A Minibinder for a Family 1 Glycosyl Transferase

How does a small protein hold on to a surface that is both oily and positively charged? Hydrocarbon favors burial, while charged groups give up water reluctantly unless a partner takes its place. That was the problem posed by a helix and neighboring loop of a family 1 glycosyl transferase from Reichenbachiellaceae. Every structure and binding effect described here was calculated, and none was measured.

The target sequence, possibly one domain of the protein, was: MKLRDQNILLISPEPWDHIFVSKHHYARHLAERDNRVVFANPAGDRWQLKDSGVAGLQVLDYPKFVKGLRKLPTWVSQRLIRHKLKQIEKHCDLTFDLIWSFDNSVFFDFTLLDTYNISHIVDLNQDFETAKAARTADICLGNTSQIVERLQSHNPNTHFINHGLHLSDEQEAIDLQPVDGMKIGYCGNLDIPYLDWKTLEQAFAQLTDCTFYLAGKCERNQDKLQHPTVVYLGQLNASEMRSFYTEMDLLILCYLADDYPDQLANPHKFMEYLASGKPIVSSLTSTYVELQEVQMCTTQAEWLPLLQRTIAEYSAWSSSEMSDQRKAIANDNTYEKQIDRIENKINTHV

The starting binder, 90 residues long, was: MSKAEEFARRIAALKNLKDLDALVDDMTDYKERQSPEDQVETSRSSAEFTEEAGLTKVGREIMAGVEAANGDPDKALVAVLIGAGRHLRQ

This is the structural model for those sequences.
């Protein structure tokens, strides 16, 4: 099966009008690959089929299933799911070849469907009928080793597919105050429970020749930003993030990795950091632990000494060779590359 | 003949999974064309006609499920579908 010239139903837990995440990027890139894609918004209360603004991609609103679908006898839920697909095909005037489901609360049993069925798990926040979806899918995809291991217990045709790279084509200037020293950047939600604020504040206090630029949501931890070396940029939009990466000398990820190994297995921002080509100092993340292109500690206590060594050896880590190697890793993980890998997995396991 | 009576006769005549699939499709489609009140009444009447068709146990089980739905049209429909499927499997 080629992921070209297919009629694809993509089931999303986020609406099309949401900030674009993996589901939106997959839908767009599949449509650009000459597929007919229908992006199904979360189930609601009406039938509506709309243009998305992307050629070959339509957006569907469809009515909810009966309440309690997941708690029904299996043979009932299977038939209700089959009937919903028939209704969707009628409203779209289309027979689907493939279902690409990111939502195990609704399309979680593929037994009675004639489509090729993909169960794609990008996080476990959608842990509804994960086991049943995996058992009845033709192929399962996950973006951490923990997700893949769990899905493999239900379906041997399960594969790791990494996060896709997306960076804005547009670049918008950000207002950085002039500084004399090294610019060290972090971007991400500053309110997550697994940030290592103790180690970060030690770095803020000890590295007086550096400026730490922090971007992201911060509602709970404003008191931790009160250091002369810290500049808080607020939340940046996608084009501002492009400028952020360009302006920083070094990027950091500083997490309570000893306490949260599963949550930190594959941070979303890691791929964007690699795409910048900038030196990276990171807490332990299992997905990237073998990369020689990244400065990663094996225990969290070594994070600050590792940052200090990386700064001392900055010319080695910031070389054009190292920068190009980091960018090459990231560019091998575009959504187009991930679709190529998925296509290969579909064909080599059949 | 009402749709509820038609559905009850089809429950009584179920022979195979194709008949069950068609019944599920038709009942679900019909429900979507009705007001919520009429949806519940269709399920209740289906239970009554199922009992009248000689499926006394099945009709009573469906009615118990419809009453337990407490006016929820989705739960009332599911009660009918469960009863139909149990009848077929016996």
């Amino acid at each position: 099966m080629k992921l070209r010239d297919q009629n694809i139903l993509l089931i999303s837990p986020e609406p099309w009008d949401h900030i674009f995440v993996s589901k939106h990027h997959y839908a767009r890139h599949l449509a650009e690959r000459d597929n007919r894609v229908v992006f199904a918004n979360p189930a609601g209360d009406r039938w509506q089929l709309k243009d998305s603004g992307v050629a070959g991609l339509q957006v569907l609103d469809y009515p909810k299933f009966v309440k309690g679908l997941r708690k029904l006898p299996t043979w009932v839920s299977q038939r209700l799911i089959r009937h919903k697909l028939k209704q969707i095909e009628k409203h779209c005037d289309l027979t689907f070849d493939l279902i690409w489901s990111f939502d195990n609360s609704v399309f979680f049993d593929f037994t009675l469907l004639d489509t090729y069925n993909i169960s794609h798990i990008v996080d476990l926040n959608q842990d509804f009928e994960t086991a049943k979806a995996a058992r009845t899918a033709d192929i399962c995809l996950g973006n951490t080793s923990q997700i893949v291991e769990r899905l493999q217990s239900h379906n041997p045709n399960t594969h790791f597919i990494n996060h896709g790279l997306h960076l804005s084509d547009e670049q918008e200037a950000i207002d950085l105050q002039p500084v004399d020293g090294m610019k060290i950047g972090y971007c991400g939600n500053l309110d997550i429970p697994y940030l290592d604020w103790k180690t970060l504040e030690q770095a803020f206090a000890q590295l007086t020749d550096c400026t730490f630029y922090l971007a992201g949501k911060c509602e709970r931890n404003q008191d931790k930003l009160q250091h002369p070396t810290v500049v808080y940029l607020g939340q940046l939009n996608a084009s501002e993030m492009r400028s952020f990466y360009t302006e920083m000398d070094l990027l950091i990820l500083c997490y309570l990795a000893d306490d949260y190994p599963d949550q930190l297995a594959n941070p979303h921002k890691f791929m964007e950091y690699l795409a910048s080509g900038k030196p990276i100092v990171s807490s332990l993340t299992s997905t990237y632990v073998e990369l020689q292109e990244v400065q990663m500690c094996t225990t969290q206590a070594e994070w600050l000494p590792l940052l200090q060594r990386t700064i001392a050896e900055y010319s080695a880590w910031s070389s054009s060779e190292m920068s190009d190697q980091r960018k090459a890793i990231a560019n091998d993980n575009t959504y187009e590359k991930q679709i190529d890998r998925i296509e290969n997995k579909i064909n080599t396991h059949v | 003949m009402s749709k509820a009576e038609e559905f009850a006769r089809r429950i009584a005549a179920l022979k195979n999974l194709k008949d069950l699939d068609a019944l599920v499709d038709d009942m679900t489609d019909y429900k979507e064309r009705q007001s919520p009140e009429d949806q519940v009444e269709t399920s209740r009447s289906s239970a009554e006609f199922t009992e009248e068709a000689g499926l006394t146990k099945v009709g009573r089980e469906i009615m118990a499920g419809v009453e337990a739905a407490n006016g929820d049209p989705d739960k009332a429909l599911v009660a009918v579908l469960i009863g139909a499927g149990r009848h077929l499997r016996q």

The binder's second helix lay along the target helix. Binder L20 rested on target W75 and R79, and V24 and T28 on R79 and H83, while the acids D21, D25, D29 and E32 faced target R79, R82, H83, K86 and Q87. From the fifth helix, binder D74, V78 and I82 reached the target loop at V66, K67, L72 and P73.

Each trial changed the incumbent, the best binder up to that point, and was compared with it.

The first trial changed L to I at position 20 and D to E at position 74. Predicted affinity fell sharply. L20 had lain against target W75 and R79, and D74 had touched V66 and hydrogen bonded to the backbone of K67. The variant could not be placed reliably on the target, so neither change could be singled out, and the starting design remained the incumbent.

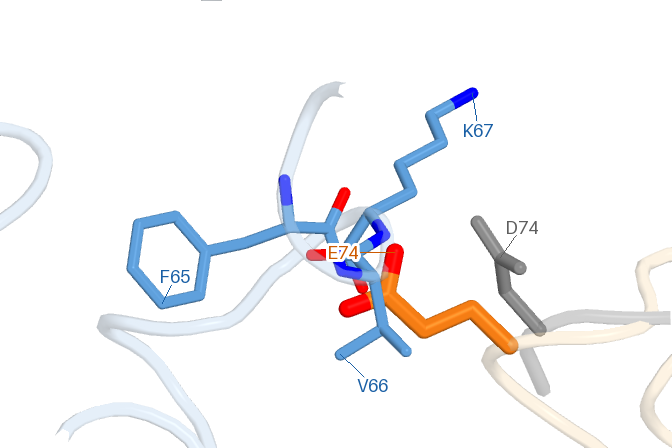
D to E at position 74, with the variant laid onto the earlier pose near target F65, V66 and K67; in the close-ups, old side chains are gray, new ones orange and target residues blue. Dashes in these pictures mark polar contacts in a single prediction; only those that persist from model to model count as bonds in the text.

The second trial changed E to Q at position 32, and the binder was predicted to bind worse. Both side chains, on the second helix, hydrogen bonded to target Q87, so the contacts did not explain the drop. Perhaps the negative charge itself was useful beside so basic a helix. E32 stayed.

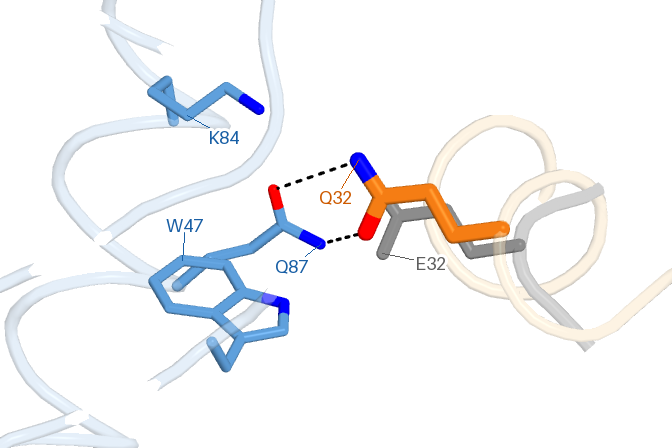
E to Q at position 32, with target W47, K84 and Q87.

Next came L to M at position 20, with which predicted affinity decreased. Leucine had touched both target W75 and R79, whereas methionine reached only W75. Arginine has a hydrocarbon stem beneath its charged tip, and the slender, flexible methionine may have been less able to cover it. The change was dropped.

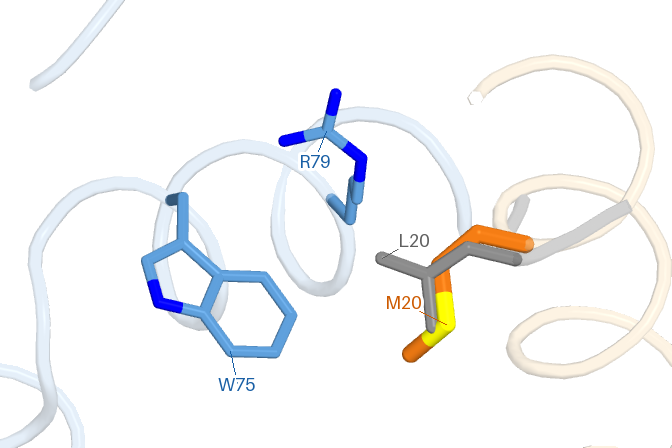
L to M at position 20, with target W75 and R79.

The fourth trial paired L to N at position 17 with D to T at position 74. This variant was predicted to bind far worse. On the second helix, N17 hydrogen bonded to target R79, which leucine had only grazed. On the fifth, T74 still touched V66 but lost the bond to the K67 backbone, and binder D29 also let go of Q87. The losses may have outweighed the gain, though the two changes could not be separated. Neither was kept.

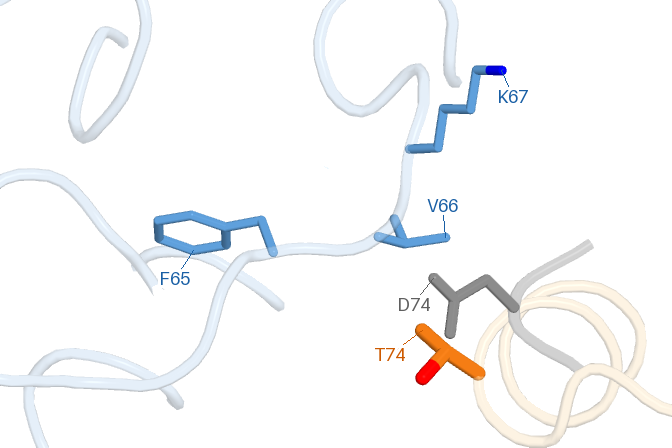
D to T at position 74, with target F65, V66 and K67.

With D to K at position 29, predicted affinity fell a long way. The aspartate, on the second helix, had hydrogen bonded to target H83 and Q87, and the lysine variant found no dependable placement. Bringing a positive charge to an already basic helix was a plausible cause, as was losing those bonds. The incumbent stood.

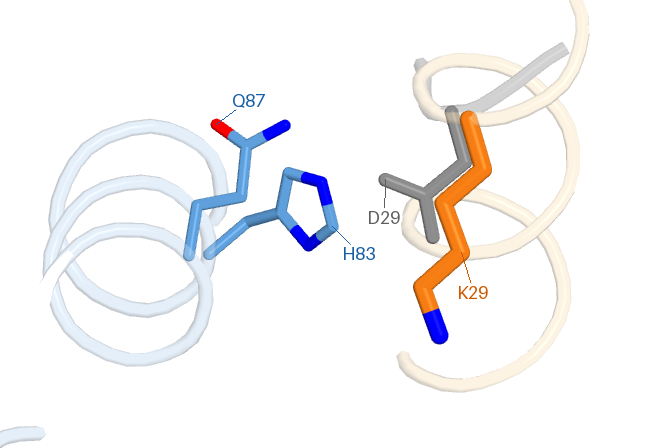
D to K at position 29, with the variant laid onto the earlier pose beside target H83 and Q87.

The sixth trial changed D to Y at position 29, and again the binder was predicted to bind much worse. As with lysine, no trustworthy arrangement emerged to replace the aspartate's bonds to target H83 and Q87. Tyrosine is neutral, so charge repulsion could not account for both results. More likely the position needed a short, acidic hydrogen bond acceptor, and D29 was retained.

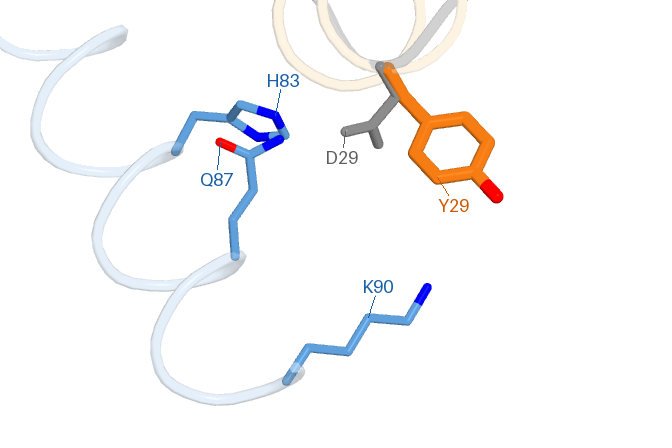
D to Y at position 29, with the variant laid onto the earlier pose near target H83, Q87 and K90.

The seventh trial changed L to F at position 20. Predicted affinity rose. Phenylalanine had the same partners as leucine, target W75 and R79, so the difference presumably lay in how it met them. A flat aromatic ring offers a broad face to tryptophan and can also interact favorably with arginine's charged group. The F20 design became the incumbent.

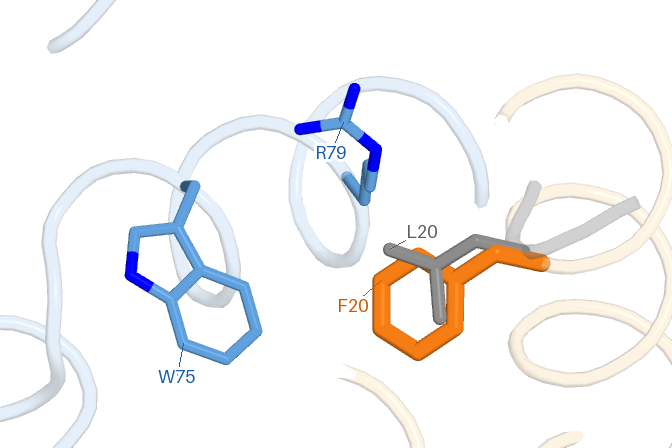
L to F at position 20, with target W75 and R79.

Then came T to Q at position 42 and E to R at position 48, which left predicted affinity about the same. Both sat on the third helix, without a lasting target contact before or after. Elsewhere, binder V78 and R86 picked up contacts with target V66 and W75, while D29, D72 and D74 lost polar links to Q87 and K67. These shifts brought no net benefit, and the pair was set aside.

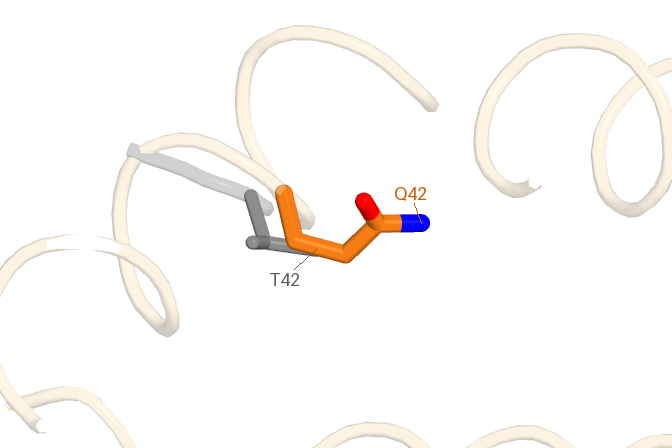
T to Q at position 42, with no target residue near enough to be drawn.

In the ninth trial, L to D at position 17, the binder was predicted to bind better. Leucine had hardly reached target R79, but aspartate formed a salt bridge with it, a natural pairing of opposite charges. Binder D21 gained a backbone hydrogen bond with R82, and V78 and L81 settled against V66 and V76. The gain came despite the loss of the D29 bond to Q87 and the D72 and D74 links to K67, suggesting that those were not indispensable. D17 joined F20 in the incumbent.

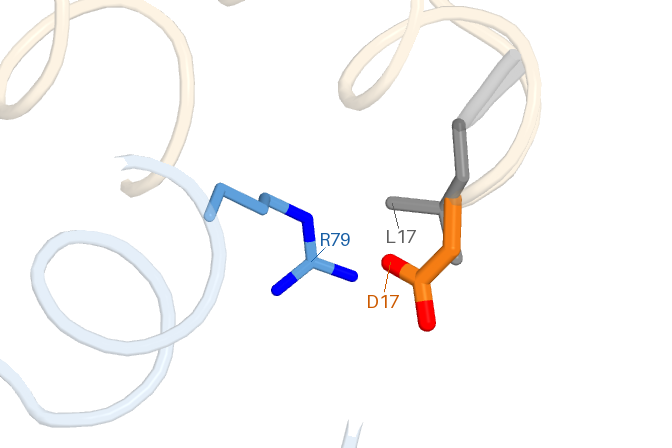
L to D at position 17, with target R79.

The tenth trial changed K to D at position 57, and predicted affinity was essentially unchanged. Neither side chain, on the fourth helix, made steady contact with the target. Added negative charge apparently did little without a partner within reach, and K57 stayed.

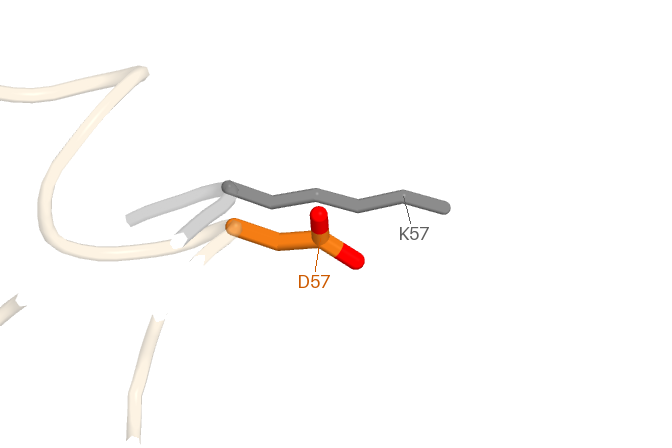
K to D at position 57, with no target residue close enough to be shown.

When F was changed to Q at position 20, predicted affinity decreased steeply. Glutamine still lay against target R79 but lost W75, and the binder shifted on the target. A polar amide was probably a poor cover for the tryptophan ring. Methionine had held only W75 and glutamine only R79, which suggested that this position needed to span both. F20 was retained.

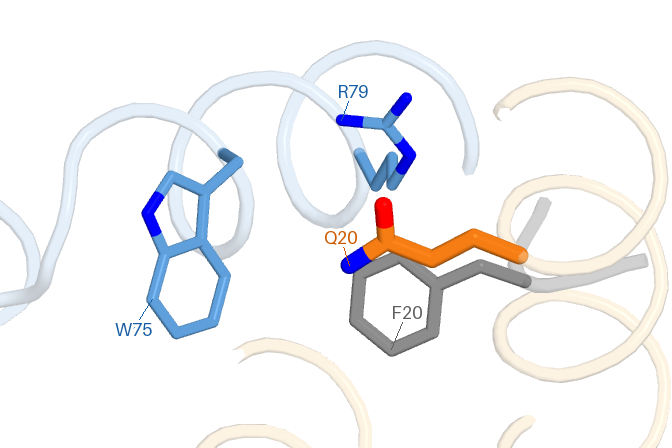
F to Q at position 20, with target W75 and R79.

The twelfth trial combined E to K at position 51 with L to F at position 77. Predicted affinity increased. Position 51, on the third helix, had no steady target contact with either residue. On the fifth helix, F77 rested on target V66, where leucine had made no lasting contact. Binder D29, D72 and D74 regained their links to Q87 and K67, while D21 lost its backbone bond with R82. The new nonpolar contact made F77 the likelier contributor, but it was never tested alone. Both changes entered the incumbent.

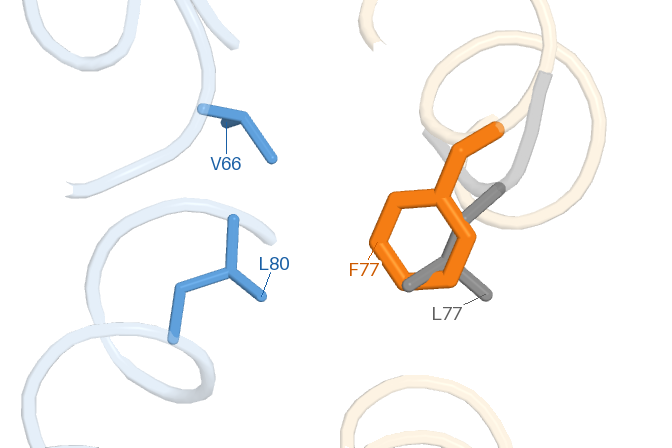
L to F at position 77, with target V66 and L80.

The next change was D to Q at position 25, and the result was predicted to bind far worse. From the second helix, aspartate had formed salt bridges with target R82 and K86 while lying against H83 and hydrogen bonding to it. Neutral glutamine merely brushed H83 and K86. The binder moved, D29 lost Q87, and L81 lost L80. The aspartate seemed to anchor this whole stretch, and it stayed.

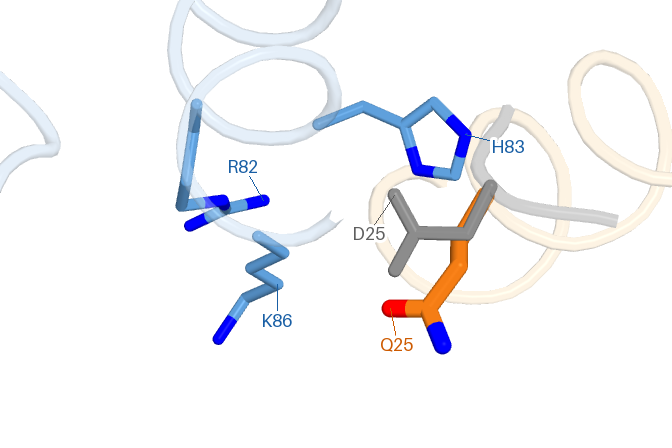
D to Q at position 25, with target R82, H83 and K86.

The fourteenth trial changed D to W at position 72, with no appreciable effect on predicted affinity. This loop aspartate had a salt bridge to target K67, which tryptophan scarcely touched. That bridge had already come and gone between designs and was probably worth little, as is common when water can compete for the charges. The incumbent kept D72.

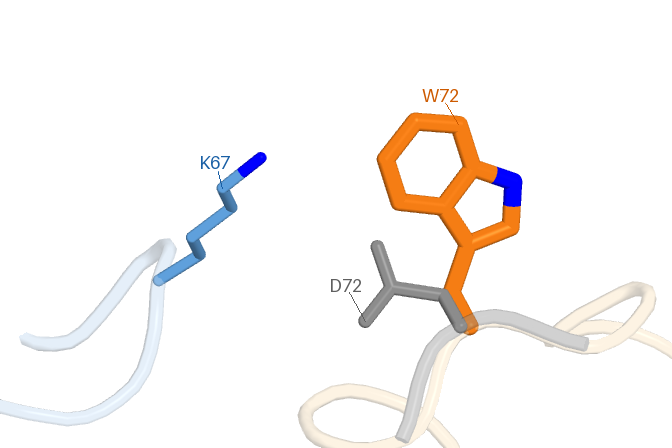
D to W at position 72, with target K67.

The fifteenth trial made two changes, D to T at position 25 and V to A at position 78. Predicted affinity fell. Threonine still lay on target H83 but gave up the hydrogen bond and both salt bridges. Alanine only skimmed L72, where valine had covered both V66 and L72. Binder D21 gained a bridge to R82, and D29 lost Q87. Lost charge pairing, lost nonpolar contact or both could have been responsible, and neither change was kept.

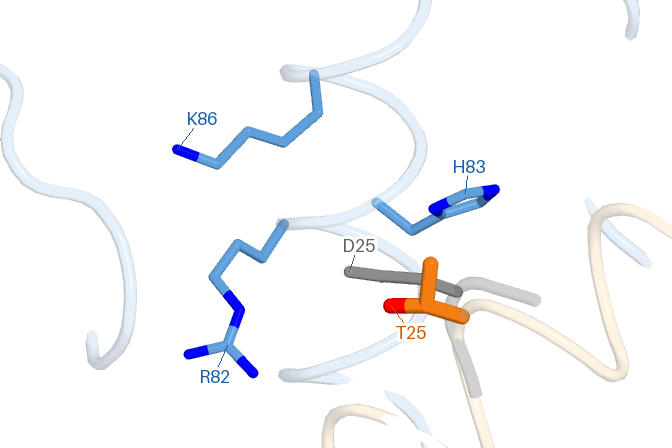
D to T at position 25, with target R82, H83 and K86.

The sixteenth trial changed V to L at position 24 and D to E at position 25. The variant was predicted to bind about as well as the incumbent. Leucine added target L80 to valine's contact with R79. Glutamate kept the K86 bridge and met H83 through packing and a backbone hydrogen bond, while binder D21 took over the bridge to R82. Binder L81 lost V76 and L80, and R86 lost W75. Keeping an acid at 25 may have preserved enough of the network, though L24 could have masked a cost. The incumbent was unchanged.

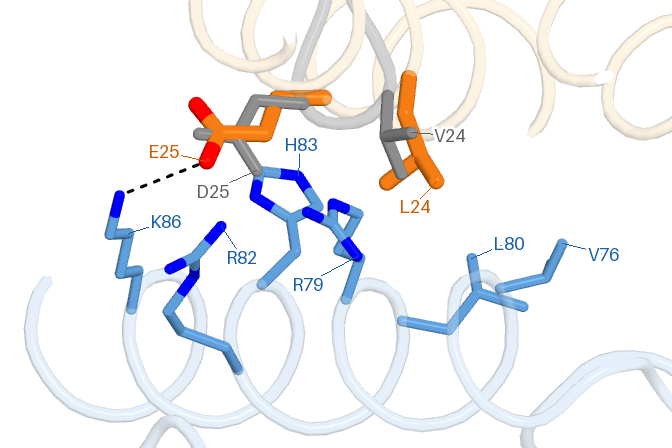
V to L at position 24 and D to E at position 25, with target V76, R79, L80, R82, H83 and K86.

The best design overall was therefore that of the twelfth trial, carrying D17, F20, K51 and F77. It was predicted to bind far better than the start, with a confidently modelled interface.

Its sequence was: MSKAEEFARRIAALKNDKDFDALVDDMTDYKERQSPEDQVETSRSSAEFTKEAGLTKVGREIMAGVEAANGDPDKAFVAVLIGAGRHLRQ

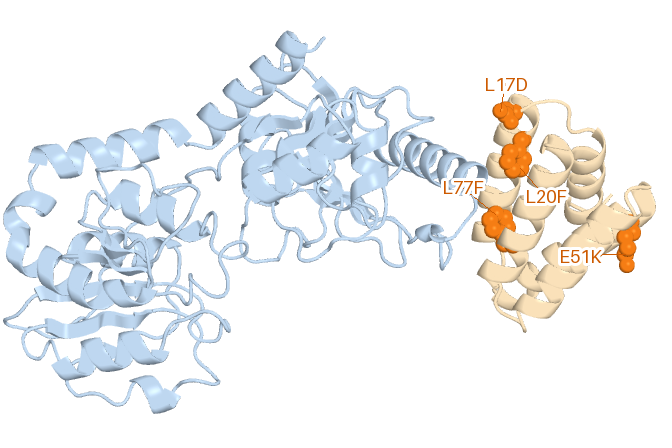
The whole final complex, with the target in pale blue, the binder in pale orange and the side chains that differ from the start as orange spheres.

What, then, did this target want? Along its basic helix, the predictions favored well-placed acids on the binder: D17 alongside D21 at target R79, D25 among R82, H83 and K86, D29 at H83 and Q87, and E32 at Q87. At binder position 20 they favored an aromatic ring spanning target W75 and R79. The preferred design also covered target V66, L72, P73, V76 and L80 with nonpolar F77, V78, L81 and I82, although these were not tested individually.

The predictions argued against neutral amides at binder positions 25 and 32, lysine or tyrosine at 29, and methionine or glutamine at 20. Replacing D74 or shrinking V78 deserved caution, since those changes appeared only in pairs that lowered predicted affinity. Changes at 42, 48, 57 and 72 made little difference. What the predictions favored was negative charge within reach of the target's basic side chains, beside broad nonpolar cover for its tryptophan and loop.